# Designing a minibinder against interferon a3-like

The binder covers a two-part surface on interferon a3-like from Polypteridae: a largely nonpolar strand near the start of the chain, and an adjoining helical face that mixes charged, polar and hydrophobic side chains.

Target sequence: MVSTKTLVVAALVLSLCYSCSGSKDTCKWIQQMQFVYTSRRTLMTLTDMESAVSALKMNLPIPHKVYRIHKHSLTGDSVLLVFNAIRNISAIFRGHVTATPCKNVSELMSALHREMKELKDCMKEMNYAENRQTTEWKSLEVYFQKMDDYLKRENYTSDAWHAVCSQVQDHLQRIDHLMAHISKRMN

Starting binder, 63 residues: EDYYFVLREIEASELDLSKDDKEALKRGFALYLIDEDDEITGLVYADKDGNYYLNEQKDYDDD

Computed backbone of the complex, before any changes:
Amino acid sequence: MVSTKTLVVAALVLSLCYSCSGSKDTCKWIQQMQFVYTSRRTLMTLTDMESAVSALKMNLPIPHKVYRIHKHSLTGDSVLLVFNAIRNISAIFRGHVTATPCKNVSELMSALHREMKELKDCMKEMNYAENRQTTEWKSLEVYFQKMDDYLKRENYTSDAWHAVCSQVQDHLQRIDHLMAHISKRMN
Amino acid sequence: EDYYFVLREIEASELDLSKDDKEALKRGFALYLIDEDDEITGLVYADKDGNYYLNEQKDYDDD
Repeated sequence: MVSTKTLVVAALVLSLCYSCSGSKDTCKWIQQMQFVYTSRRTLMTLTDMESAVSALKMNLPIPHKVYRIHKHSLTGDSVLLVFNAIRNISAIFRGHVTATPCKNVSELMSALHREMKELKDCMKEMNYAENRQTTEWKSLEVYFQKMDDYLKRENYTSDAWHAVCSQVQDHLQRIDHLMAHISKRMN
Repeated sequence: EDYYFVLREIEASELDLSKDDKEALKRGFALYLIDEDDEITGLVYADKDGNYYLNEQKDYDDD
């Protein structure tokens, strides 16, 4: 059986809508889907067809449970998780932008830094403490430490970077879906 | 429940994109794919050259 799917414009919810100002657990940048402007840059910059095979050899499965939306989750915890994921992705490339063979990493880094700033402002707008360390937060920290260890163990070879960039693309796809769900919840 | 995600270039006809859909994408908005349970299953983007991309959530048992 084929499931039926409907296209809905991820509408720019009117930024002037009265529910957007001072509402509980909302911020304009996510509520208005403004993250898609940076998502276009991040997703399109890391296309690499050879990297999927390299990622399998790395044998570092993404902790996919961290990106799941739970009905009872606090919206702020989900925003914090996105921030943590983006911060860790940025950290993997820090100091290596010119050494990595992955395409357009400089543009990726610019986009990630913009997103980190906007997510910080979003948590402030929601009056949410950015220093919580949930189980999901800790799982991501362990995962990214292992990714960094993998790069060191492989001596930063081109194949190792292609594997990392493939995994990062997978993370960015999951982050976009999570941000879309958060946005929908805010509206 | 395990999901994976596929990012691929698509033609507008694959999703029957309307004129309004294409205009929204051109302006930098994304489109949601929403299933019958009102769950987001995909995101559609356009690049500056008018190429369309779909970031779609898939179940491993996708029949």

Every structure and binding change here is a computer prediction, not a laboratory measurement. Each variant is made from the best design so far, called the incumbent, and compared with it.

## 1. Y3D and V6N

In the binder's first strand, Y3 hydrogen-bonds through its backbone to target R174, while V6 grazes target Q173. If we make Y3D and V6N, do we lose predicted affinity?

Prediction: Yes, affinity falls, and the starting design remains the incumbent. The variant cannot be placed reliably on the target. Aspartate and asparagine suit strands less well than tyrosine and valine, so the strand may weaken, though neither substitution can be blamed alone.

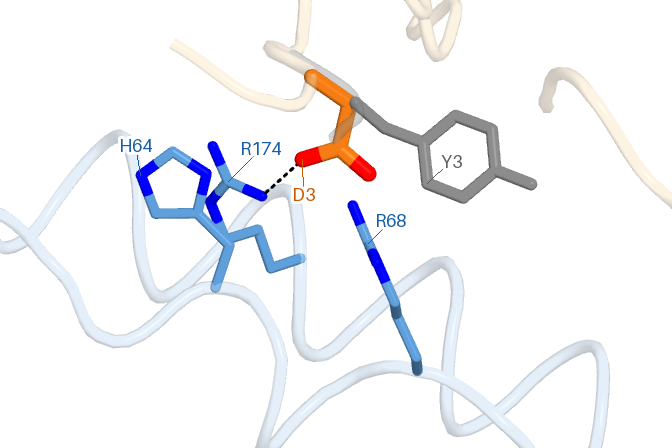
Y3D near target H64, R68 and R174, with the old side chain gray, the new one orange and target residues blue. The close-ups each come from a single predicted structure, whose polar contacts are dashed; only those that persist from model to model count as bonds in the text.

## 2. L31N

L31, in the binder's second strand, rests against target V9. Should I expect L31N to leave modelled binding intact, or change it?

Prediction: Change it, much for the worse. No dependable bound arrangement emerges, and the incumbent stays. A polar amide is probably a poor replacement for leucine against the hydrocarbon side chain of valine.

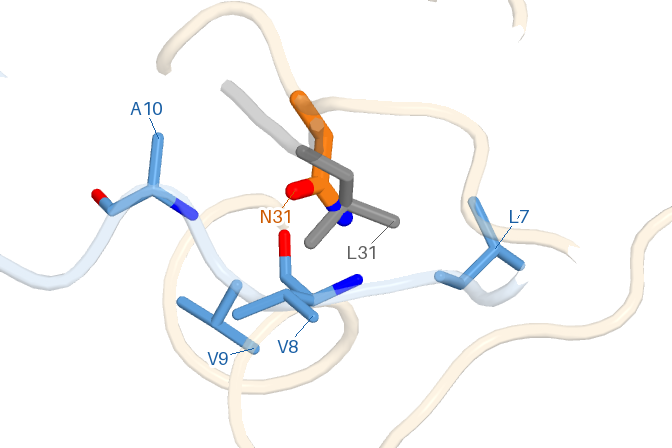
L31N laid onto the incumbent's pose, beside target L7, V8, V9 and A10.

## 3. L17Y

Binder L17 lies in a loop and only brushes target L7. Up, down or flat: how does L17Y affect predicted binding?

Prediction: Down, sharply, so the variant is dropped. Its position on the target is uncertain. So faint an original contact hardly explains the loss; perhaps the larger ring disturbs the binder's own fold.

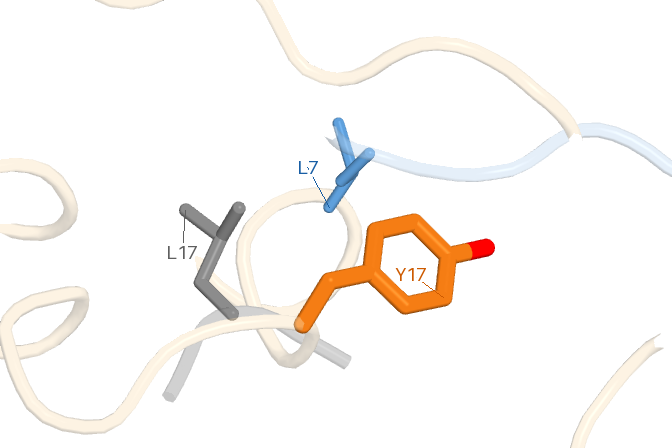
L17Y overlaid on the incumbent's pose, near target L7.

## 4. Q57Y

Q57, in the binder's fourth strand, makes glancing contact with target H177. If we make Q57Y, do we lose computed affinity?

Prediction: Yes, affinity falls, and the incumbent holds. The tyrosine still only skims H177. Elsewhere, binder Y3 gains contact with target H64, and the backbone of binder I40 bonds to H177. However, binder N55 loses its hydrogen bonds to H177, and binder D2 loses its salt bridge to target R68. The cost may lie in these indirect shifts.

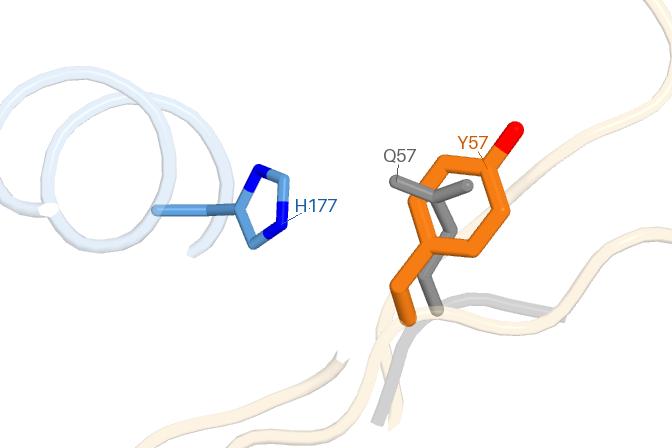
Q57Y beside target H177.

## 5. Y32D

In the second strand, binder Y32 pairs its backbone with target V8 and lies against target A10 and M33. Should I expect Y32D to preserve predicted binding, or change it?

Prediction: Change it, greatly for the worse. The variant has no trustworthy placement and is set aside. Aspartate probably fails to cover the nonpolar patch, and its charge would be costly to bury there.

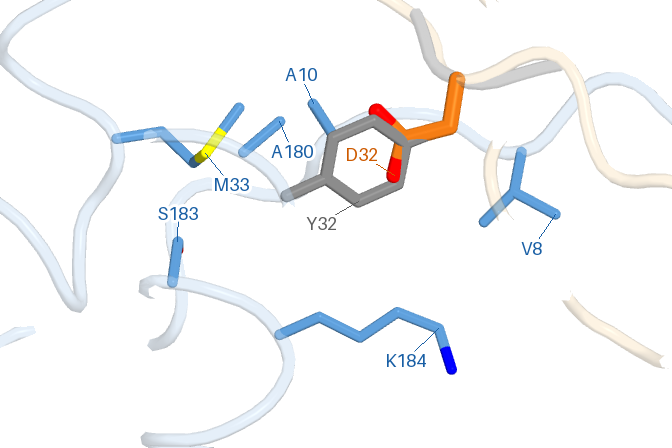
Y32D laid onto the incumbent's pose, among target V8, A10, M33, A180, S183 and K184.

## 6. D38E

Binder loop residue D38 holds target K184 through a backbone hydrogen bond and a salt bridge. Up, down or flat: where does D38E take modelled binding?

Prediction: Flat, so the incumbent keeps D38. E38 retains the backbone bond but not the salt bridge. Binder L33 gains contact with target T6, while the bridge from binder D2 to target R68 disappears. These charge pairs seem to contribute little, as is common where water competes for them.

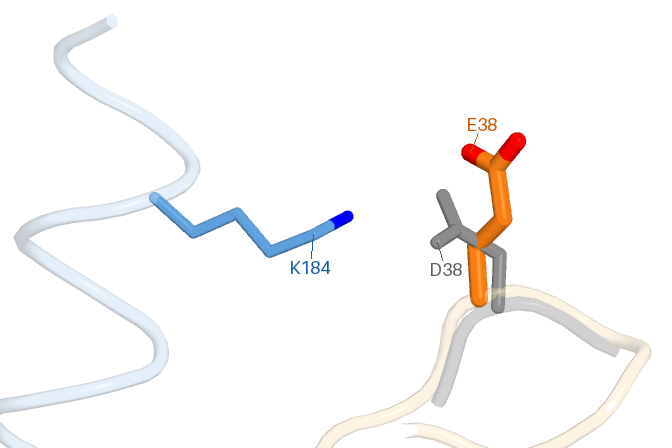
D38E beside target K184.

## 7. L7Y

The binder's L7, in its first strand, sits against target L43 and Q173 on the helical face. If we make L7Y, do we lose predicted affinity?

Prediction: No, we gain it, and this variant becomes the incumbent. Y7 stays against target L43 but eases away from Q173, which gains a hydrogen bond from binder N55. Binder D2 loses its bridge to target R68, and binder F29 leaves target L12. The larger side chain may fit the helical face better, although the contacts give no clear explanation.

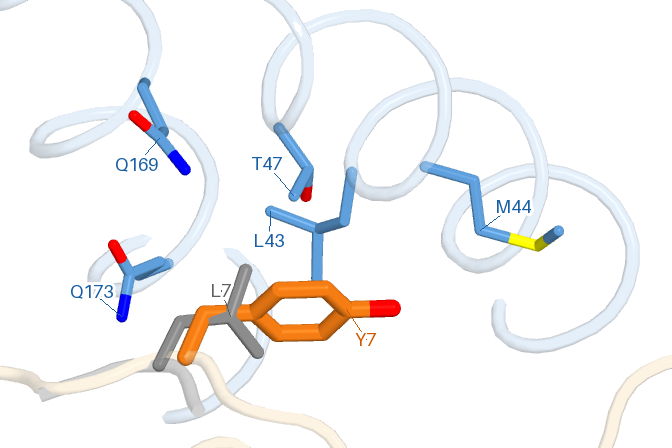
L7Y among target L43, M44, T47, Q169 and Q173.

## 8. L25R and E56D

L25, in the binder's helix, lightly touches target R40, and fourth-strand E56 just reaches target H177. Should I expect L25R with E56D to leave computed binding intact, or change it?

Prediction: Change it, much for the worse, so neither is kept. The complex is too uncertain to read contacts from. Arginine could repel target R40 or disrupt the binder's packing, while aspartate could weaken the strand. Their effects cannot be separated.

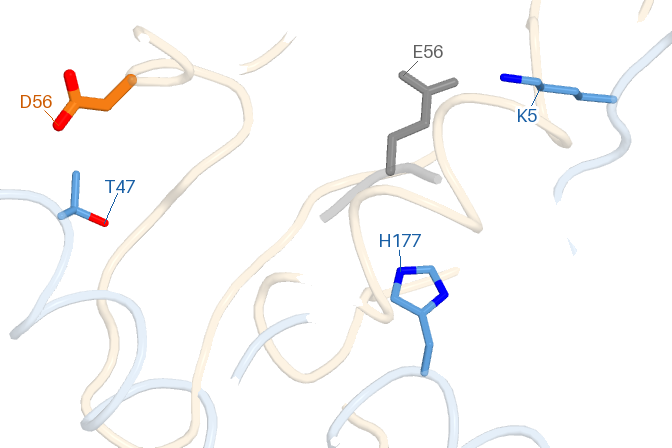
E56D overlaid on the incumbent's pose, near target K5, T47 and H177.

## 9. F5Y and Y32W

First-strand binder F5 lies against target Q173, R174 and H177, while second-strand Y32 now leans on target M33. Up, down or flat: how do F5Y and Y32W affect predicted binding?

Prediction: Up, by a large margin, and both enter the incumbent. Y5 keeps the same neighbours. W32 pairs its backbone with target V8 and contacts V8, A10, M33 and K184. Binder Y7, A24 and F29 also pick up target Q173, V9 and L12, respectively. The broad indole plausibly helps by spanning the target's strand and helical face, but F5Y may share the credit.

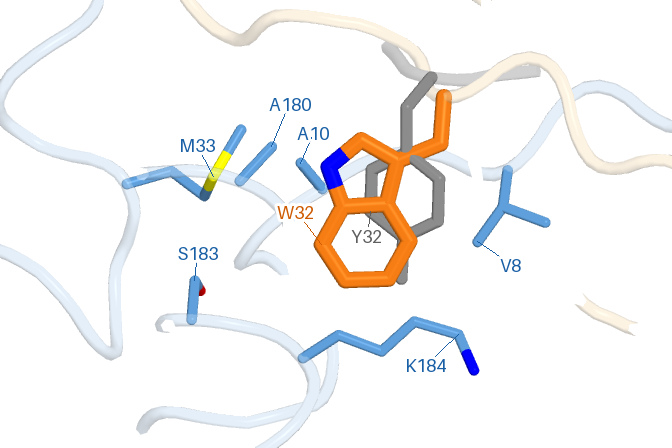
Y32W among target V8, A10, M33, A180, S183 and K184.

## 10. A30L and I34V

In the second strand, binder A30 pairs its backbone with target A10 and touches V36; binder I34 pairs with target T6 and touches V8. If we make A30L and I34V, do we lose modelled affinity?

Prediction: No, affinity is about the same, and the incumbent is unchanged. Those contacts all survive, and L30 also reaches target M33. Backbone pairing may matter more here than exact side-chain size, or the two effects may cancel.

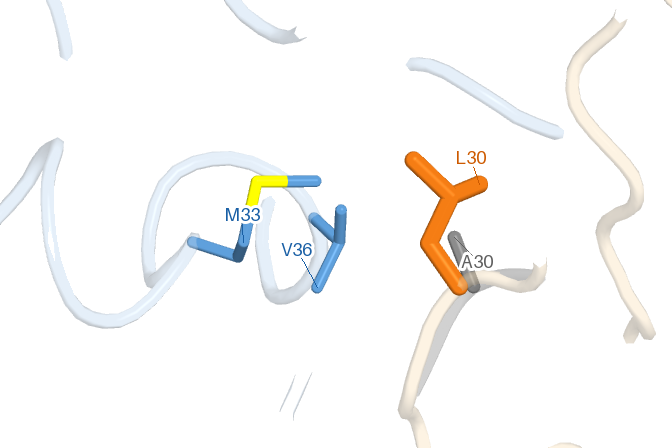
A30L beside target M33 and V36.

## 11. I40T

From a binder loop, I40 nestles against target A180, H181 and K184. Should I expect I40T to leave predicted binding intact, or change it?

Prediction: Change it, severely for the worse, so I40 stays. T40 scarcely reaches those residues. Binder W32 also loses its packing against target V8 and A10, although binder F29 gains target L14. Smaller and more polar, threonine probably cannot fill the space that isoleucine occupies against the helix.

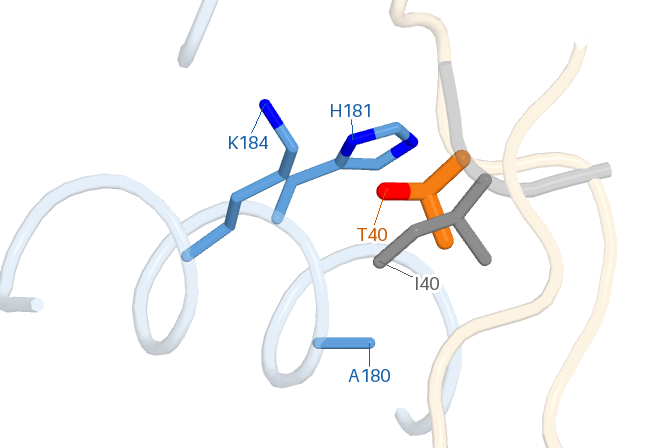
I40T beside target A180, H181 and K184.

## 12. L43I

The binder's L43, in its third strand, contacts target D176, H177 and A180. Up, down or flat: what does L43I do to computed binding?

Prediction: Up, making this the new incumbent. I43 keeps D176 and H177 but gives up A180. Binder W32 now reaches target A180 and S183 while losing its packing against V8. Binder D35 meets target K5, binder E56 loses its salt bridge to K5, and binder N55 loses its side-chain bond to target H177. Moving the side chain's branch point may let the tryptophan settle closer to the helix.

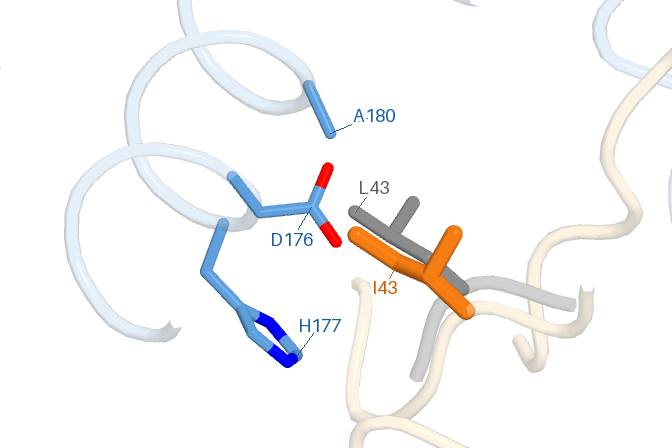
L43I beside target D176, H177 and A180.

## 13. Y4F and L33Y

First-strand binder Y4 grazes target R174, and second-strand L33 rests on target L7. If we make Y4F and L33Y, do we lose predicted affinity?

Prediction: Yes, affinity falls steeply, and both are discarded. F4 remains marginal, while Y33 spreads across target K5, T6 and L7. Binder N55 regains its bond to target H177, but target D176 loses its packing with binder Y45 and its hydrogen bond with N55. Losses around D176 may outweigh the wider strand contact, though neither substitution is tested alone.

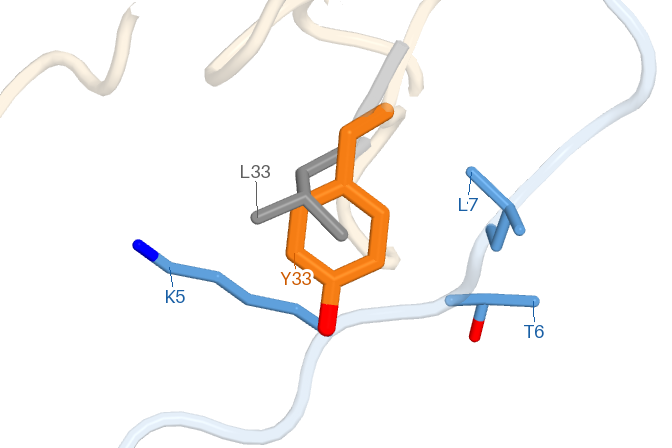
L33Y beside target K5, T6 and L7.

## 14. Y7T

Binder Y7 now lies against target L43 and Q173. Should I expect Y7T to preserve modelled binding, or change it?

Prediction: Change it, much for the worse, so Y7 remains. T7 touches target M44 and hydrogen-bonds to Q173 through backbone and side chain, but leaves target L43. Among other shifts, binder F29, W32 and D35 lose target Y37, A180 and K5, respectively. With tyrosine outperforming both leucine and threonine, this position appears to reward bulk more than added hydrogen bonds.

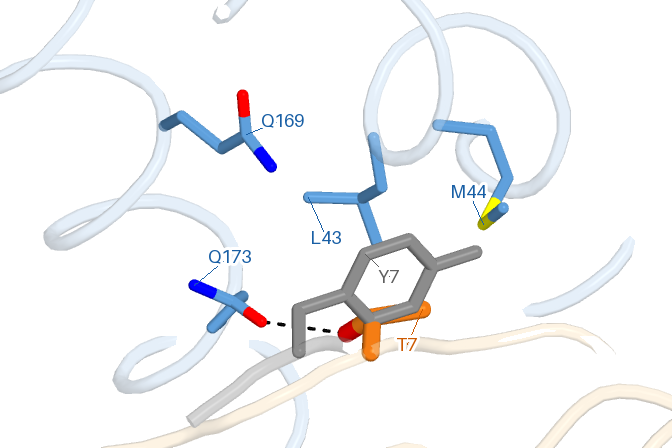
Y7T among target L43, M44, Q169 and Q173.

## 15. F29R and N55Y

Binder loop residue F29 contacts target V9, A11 and Y37. Fourth-strand N55 touches target L43 and hydrogen-bonds with target Q173, D176 and, through its own backbone, H177. Up, down or flat: how do F29R and N55Y affect predicted binding?

Prediction: Down, heavily, and the incumbent stands. No reliable complex emerges. Arginine brings charge to a nonpolar patch, while tyrosine probably cannot reproduce asparagine's compact bonding network. Either or both could be responsible.

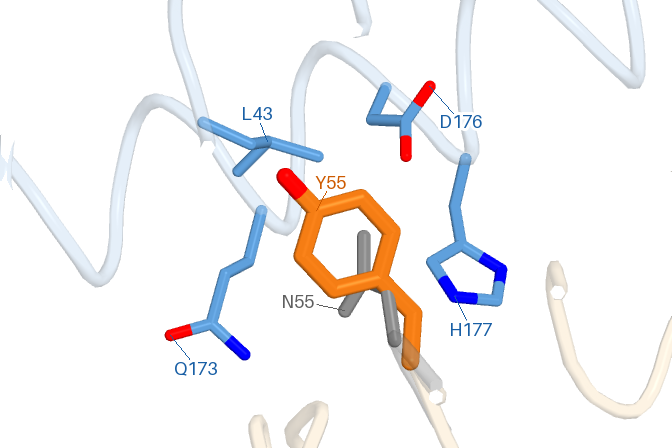
N55Y laid onto the incumbent's pose, among target L43, Q173, D176 and H177.

## What the target wants from a binder

The best design overall is variant 12, which carries F5Y, L7Y, Y32W and L43I and is predicted to bind far better than the start, with a confidently modelled interface.

Final binder: EDYYYVYREIEASELDLSKDDKEALKRGFALWLIDEDDEITGIVYADKDGNYYLNEQKDYDDD

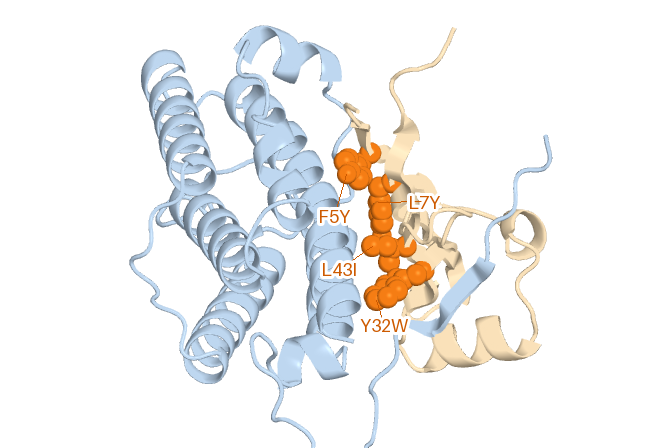
The final complex, with the target pale blue, the binder pale orange and side chains that differ from the start as orange spheres.

Along the target's strand, the predictions favor backbone pairing from binder positions 30, 32 and 34 to target A10, V8 and T6. They favor a hydrophobic side chain at binder position 31 and a large aromatic at 32, where tryptophan, introduced together with Y5, reaches both strand and helix.

On the helical face, they favor aromatic rings at binder positions 5 and 7 and isoleucine at 40 and 43. The best design also retains binder F29 against nonpolar surface, Y45 against target R40, L43 and D176, and a compact N55 bonding to target Q173, D176 and H177, although no variant isolates these three.

The predictions argue against small polar or charged replacements at binder positions 7, 31, 32 and 40, and against tyrosine at the peripheral positions 17 and 57. Overall, they favor well-fitted nonpolar side chains on intact strands, with the salt bridges appearing to matter less.